Side-chain substitutions in a minibinder against a Streptomyces carrier domain-containing protein

Our target is a carrier domain-containing protein from Streptomyces, possibly just one domain of it.

Target sequence: MSSSAARGSGSDVDRIVTGHWRDTLQLDDDYEDYTFYELGGTSLTAAQLVLTLGRELGCRISVQAVADNPTLRQFRAHVLSIAAQAGA

Starting minibinder, 91 residues: SSLRFHRVYRIYIRGFDKLPEEDREFLREVFRMFLKEYREAQGDERKAERLLRMLVRFLEDFLSDYGVEFELEELETGEVVIEFDDRKALQ

Computed backbone of the complex, before any changes:
Amino acid sequence: MSSSAARGSGSDVDRIVTGHWRDTLQLDDDYEDYTFYELGGTSLTAAQLVLTLGRELGCRISVQAVADNPTLRQFRAHVLSIAAQAGA
Amino acid sequence: SSLRFHRVYRIYIRGFDKLPEEDREFLREVFRMFLKEYREAQGDERKAERLLRMLVRFLEDFLSDYGVEFELEELETGEVVIEFDDRKALQ
Repeated sequence: MSSSAARGSGSDVDRIVTGHWRDTLQLDDDYEDYTFYELGGTSLTAAQLVLTLGRELGCRISVQAVADNPTLRQFRAHVLSIAAQAGA
Repeated sequence: SSLRFHRVYRIYIRGFDKLPEEDREFLREVFRMFLKEYREAQGDERKAERLLRMLVRFLEDFLSDYGVEFELEELETGEVVIEFDDRKALQ
């Protein structure tokens, strides 16, 4: 149902990204405007995050995307753009 | 000064050249960032060990899709060396 893409695709991508962001950083809340690195992220956790998201969303996400869009709010918007282009 | 070296690990990736170019570049970037963070963790053995364990887990996950293996070997000096098929080390 919330399998993404087919219906309200933006909200499915947002949920998928938020879920993996929180799981990667082991968070109990979104903390949408703190940076990945302020929340304890490292280059390895950023790499794991983008690898996991890329596999699930079927698109390629660079590790640089986390550095360039370091808050959850920014990162979700960026991934949504990437996923929309890949999904056609 | 201490003559005791940090623990050294050689990470050898057999079949690195079989990976798609984009995946090879992705891994090189990950390794460069890891080595920088690992070097900055000198003097904090808990953090350095945690970083190494995270890298190993990442490699196990990433390389599993390609049937590519890696070897981890503890050495006598206190650095991490990452080697590819041709035995060139990433610096």

Every structure and every change in binding you will meet here is a computer prediction, and none has been measured.

We begin with F34H, in the binder's first helix. Against the target, this variant is predicted to perform on par with its parent, the best design so far, which for now is the starting sequence. F34 rests against the target's L44, and histidine does the same. Both side chains are flat rings, so this contact seems to tolerate a smaller, more polar one. We keep the phenylalanine.

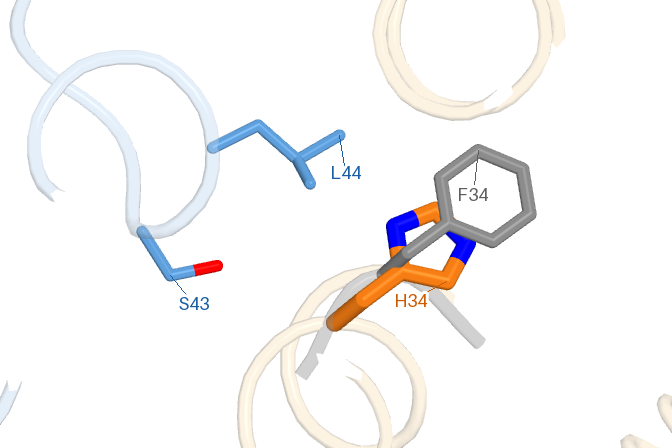
F34H beside the target's S43 and L44, with the old side chain in gray, the new one in orange and target residues in blue. The close-ups each come from a single predicted structure, whose polar contacts are dashed; the text follows the consensus of the predictions, so the two can differ.

Next door we try M33F, and the predicted binding outlook is positive. Methionine lies against the target's S43 and V63. Phenylalanine holds on to both and also reaches Q64. A broad, rigid ring may cover this stretch between two target helices more fully than a flexible chain can. We carry M33F forward, and this design becomes the parent.

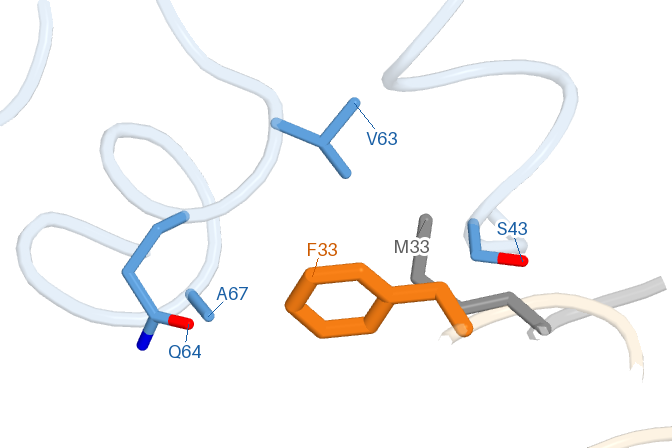
M33F with the target's S43, V63, Q64 and A67.

One turn along the helix comes E37Q. Its computed affinity, set against the parent, comes out far behind. E37 sits against the target's T42 and S43 and hydrogen-bonds to both the side chain and the backbone of S43. With glutamine, the complex can no longer be modelled reliably. Notice that S43 begins a target helix, where exposed backbone NH groups welcome a negative charge. Glutamine has nearly the same shape but is neutral, so the charged carboxylate is probably what matters. E37 stays.

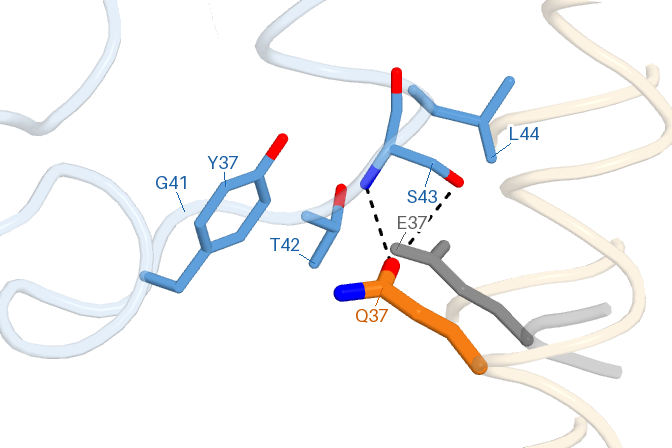
E37Q with the target's Y37, G41, T42, S43 and L44.

Now take E29R, also in the first helix. This variant is predicted to perform far worse than the parent. E29 lies along the target's S62 and V63 and accepts hydrogen bonds from the backbone of V63 and Q64, at the start of another helix. Arginine only grazes Q64. Its positively charged end donates hydrogen bonds, which makes it a poor partner for backbone NH groups. The binder's D61 gains a backbone hydrogen bond with the target's R55, evidently too little to compensate, and we keep E29.

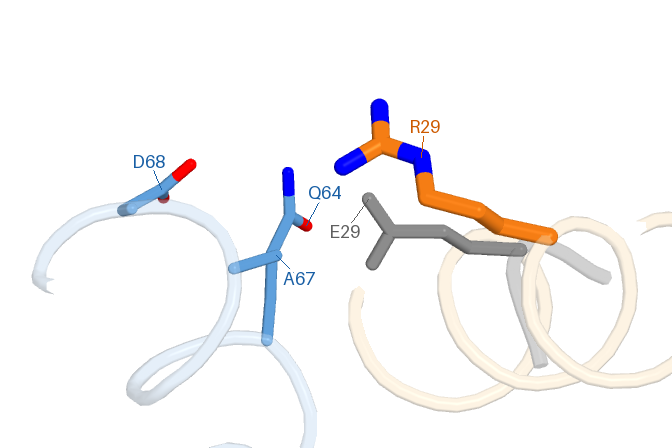
E29R with the target's Q64, A67 and D68, the old binder laid onto the new pose.

For F26T, a turn earlier in that helix, the modelled outlook is neutral. F26 nestles among the target's A47, V50, L51 and V63, a hydrophobic patch. Threonine gives all that up and hydrogen-bonds to the target's R60.

Other contacts shift too. The binder's E29 trades its bonds to the backbone of V63 and Q64 for a different hydrogen bond to Q64, and its V30 leaves the target's A47. The binder's D61 gains a hydrogen bond to the target's Q48 and a backbone one with R55. The new polar contacts may offset the lost packing, but with no net gain the parent stands.

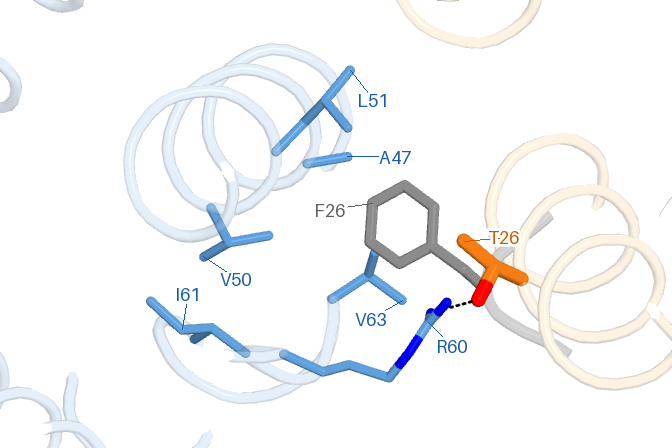
F26T with the target's A47, V50, L51, R60, I61 and V63.

We return to position 33 with F33L, whose predicted affinity comes out behind the parent's. Where phenylalanine spans the target's S43, V63 and Q64, leucine touches only S43. The binder's E29 also loses its bond to the backbone of V63, although D61 gains a backbone bond with the target's R55. Leucine is hydrophobic too, so the shortfall seems to lie in reach and shape. We keep F33.

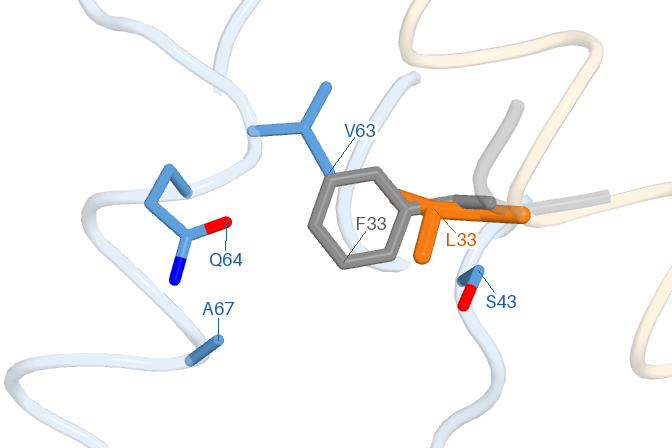
F33L with the target's S43, V63, Q64 and A67.

The next step is E29Q, which is predicted to perform worse than the parent. The glutamate's hydrogen bonds to the target backbone disappear, and glutamine merely brushes V63 and Q64. The binder's E22 also comes away from the target's R60. Put this beside the arginine result: removing the negative charge costs something, and reversing it costs much more. That is the order we would expect if E29 caps the positive end of a target helix. The glutamate remains.

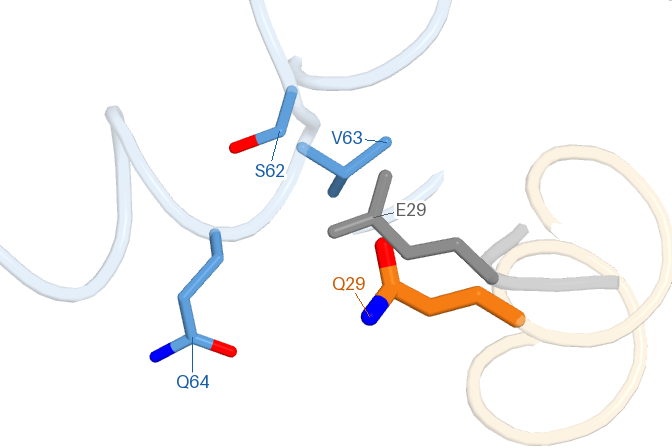
E29Q with the target's S62, V63 and Q64.

Let us cross to the binder's second helix for F58I. Here the computed binding outlook is negative. F58 lies over the target's A47, Q48 and L51. Isoleucine keeps Q48 and picks up L44, but lets go of A47 and L51. The effect spreads to the binder's first helix, where F26 loses the target's V50 and E29 loses its bonds to the backbone of V63 and Q64. The ring may therefore help seat the whole binder, and we retain it.

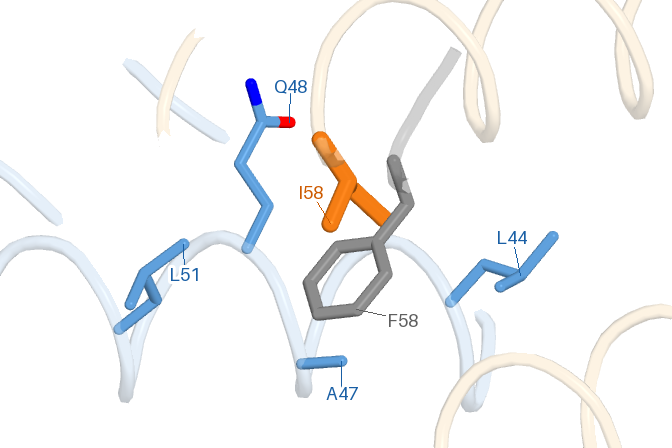
F58I with the target's L44, A47, Q48 and L51.

With F26K, back in the first helix, the predicted affinity comes out far behind the parent's. Phenylalanine's packing against the target's A47, V50, L51 and V63 gives way to a complex with no dependable arrangement. Lysine may suffer from bringing a positive charge to a hydrophobic patch near the target's R60. Losing the ring cannot be the whole explanation, since threonine is tolerated. F26 stays.

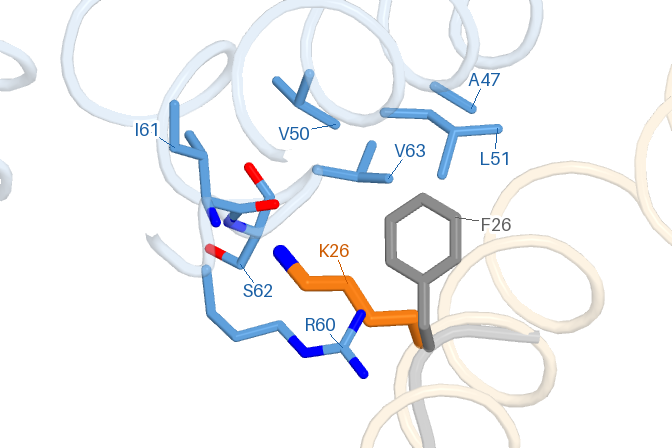
F26K with the target's A47, V50, L51, R60, I61, S62 and V63, the variant laid onto the parent's pose.

Then we have F58S, predicted to perform far worse than the parent. The binder can no longer be placed on the target with confidence, so we have no new contacts to inspect. Serine is small and polar, and presumably leaves bare the surface that phenylalanine covers on the target's A47, Q48 and L51. The parent is unchanged.

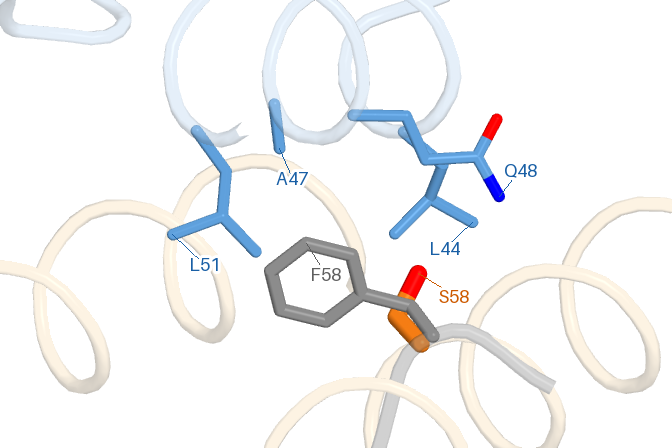
F58S with the target's L44, A47, Q48 and L51, the variant laid onto the parent's pose.

For F33V, the predicted outlook is negative. Like leucine, valine touches the target's S43 and falls short of V63 and Q64. The binder's D61 gains hydrogen bonds with the target's Q48 and R55, without making up the difference. Methionine, leucine and valine all trail phenylalanine here, and only phenylalanine reaches Q64, which suggests that this site rewards a large, flat side chain. We stay with F33.

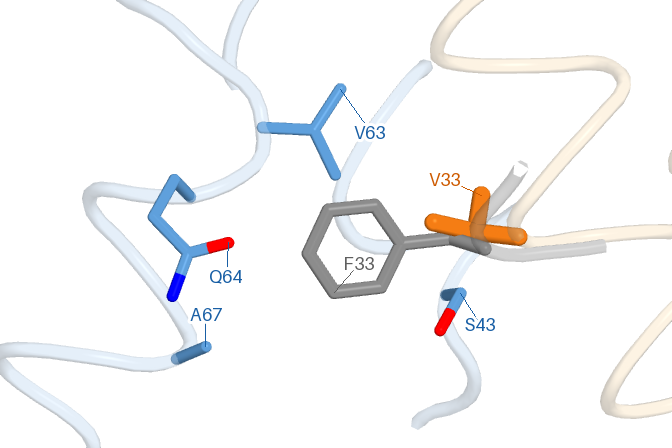
F33V with the target's S43, V63, Q64 and A67.

Now consider F58N. Its computed affinity comes out far behind the parent's. In place of the ring's contacts with the target's A47, Q48 and L51, we again get no trustworthy model of the complex. Asparagine is larger than serine but still polar. Since isoleucine costs less than either, we can infer that position 58 needs hydrophobic bulk, and that the aromatic ring supplies it best among those tried. F58 is kept.

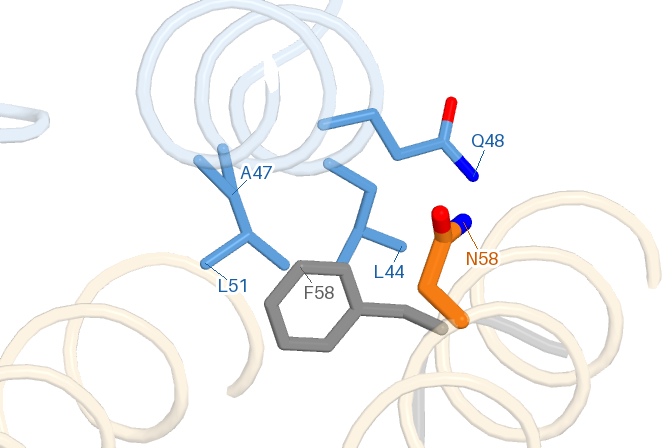
F58N with the target's L44, A47, Q48 and L51, the variant laid onto the parent's pose.

A turn earlier in the second helix, L55A is predicted to perform on par with the parent. The binder's L55 touches the target's L44, and alanine still does, despite being much shorter. The binder's F34 and M54 also meet L44 in the starting design, so the extra length of leucine may add little. We leave L55 in place.

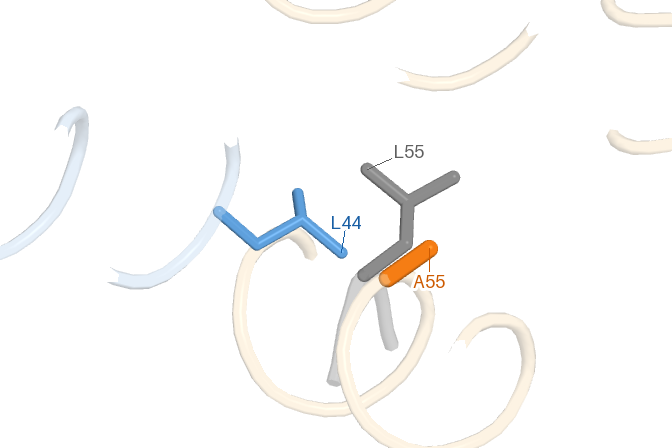
L55A with the target's L44.

We come to F26L, for which the modelled outlook is strongly negative. Phenylalanine's contacts with the target's A47, V50, L51 and V63 are replaced by no reliable bound structure at all. You might expect leucine to suit this patch better than threonine, yet threonine is the one that holds level. Its hydrogen bond to the target's R60 may offer an alternative fit, but the contacts do not really explain why leucine fares so badly. We keep F26.

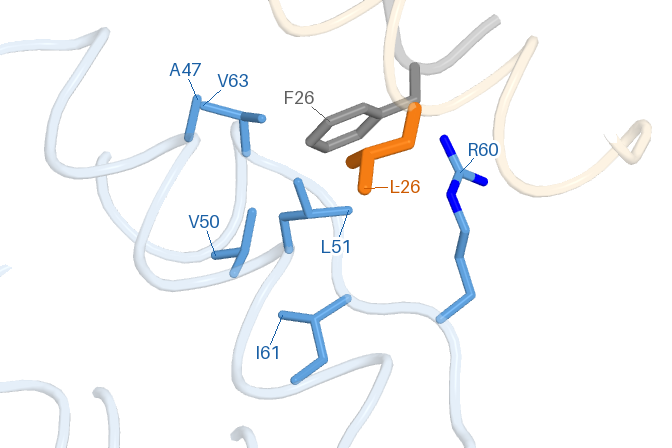
F26L with the target's A47, V50, L51, R60, I61 and V63.

Next is M54Q, in the second helix. Its predicted affinity comes out far ahead of the parent's. Methionine touches only the target's L44. Glutamine keeps that contact, extends to T42 and T45, and forms a hydrogen bond with T42. Elsewhere, the binder's D61 gains a hydrogen bond to the target's Q48, while F26 loses touch with V63.

Why might glutamine suit this spot? Here a leucine is flanked by threonines, so the target offers both carbon surface and hydroxyl groups. Glutamine, similar in length to methionine, can plausibly serve both, with its stem against the one and its amide toward the other. M54Q joins M33F in the new parent.

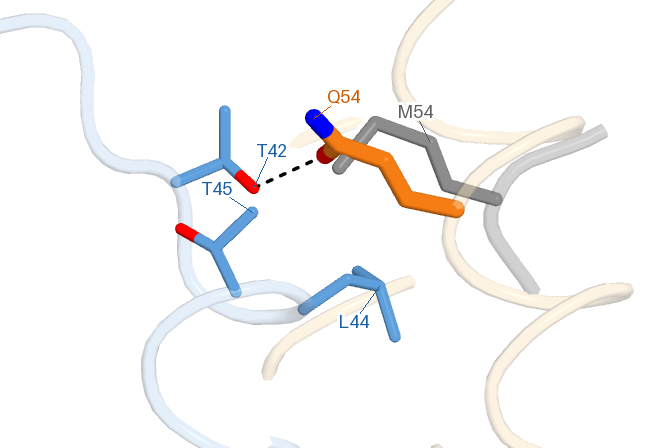
M54Q with the target's T42, L44 and T45.

On that parent we try R7I, in a binder loop, and the variant is predicted to perform about equally well. Neither arginine nor isoleucine makes a lasting contact with the target, which probably explains why even so large a chemical change has little effect. We keep R7.

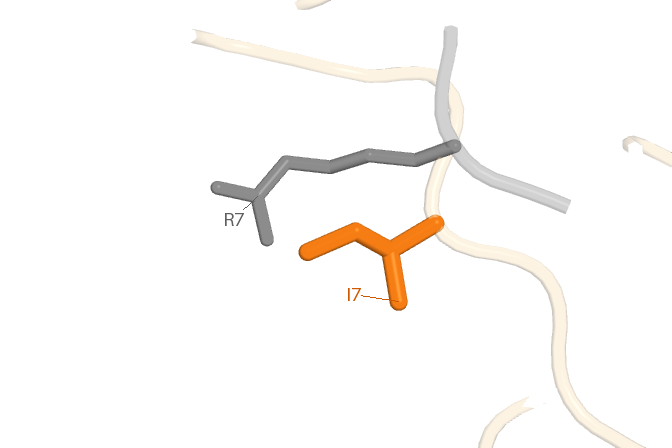
R7I, with no target residue close enough to be drawn.

The best design overall thus carries M33F and M54Q. It is predicted to bind far better than the start, and its interface is modelled with confidence.

Final sequence: SSLRFHRVYRIYIRGFDKLPEEDREFLREVFRFFLKEYREAQGDERKAERLLRQLVRFLEDFLSDYGVEFELEELETGEVVIEFDDRKALQ

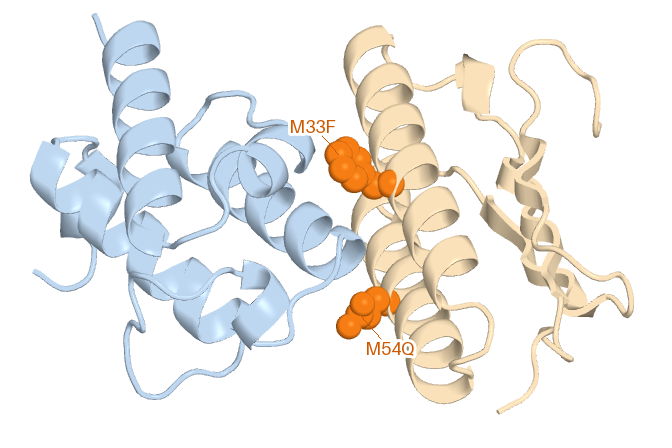
The whole final complex, with the target in pale blue, the binder in pale orange and the side chains that differ from the start as orange spheres.

So what does this target want from a binder? The predictions favor glutamates at binder positions 29 and 37, each meeting exposed backbone at the start of a target helix, V63 and Q64 for the former and S43 for the latter. They favor phenylalanine at 33, spanning the target's S43, V63 and Q64, and at 58, over its A47 and L51. At 54 they favor glutamine, which covers the target's L44 while hydrogen-bonding to T42. Phenylalanine also serves at 26, against the target's V50 and L51, although threonine does about as well with different contacts. The binder's D61 adds a hydrogen bond to the target's Q48 and a salt bridge to R55, but is never itself varied.

There appears to be some freedom at binder positions 34 and 55, around the target's L44, and at 7, away from the interface. What the predictions advise against is removing the negative charge at 29 or 37, putting a smaller aliphatic side chain at 33 or 58, putting a small polar one at 58, and using lysine or leucine at 26.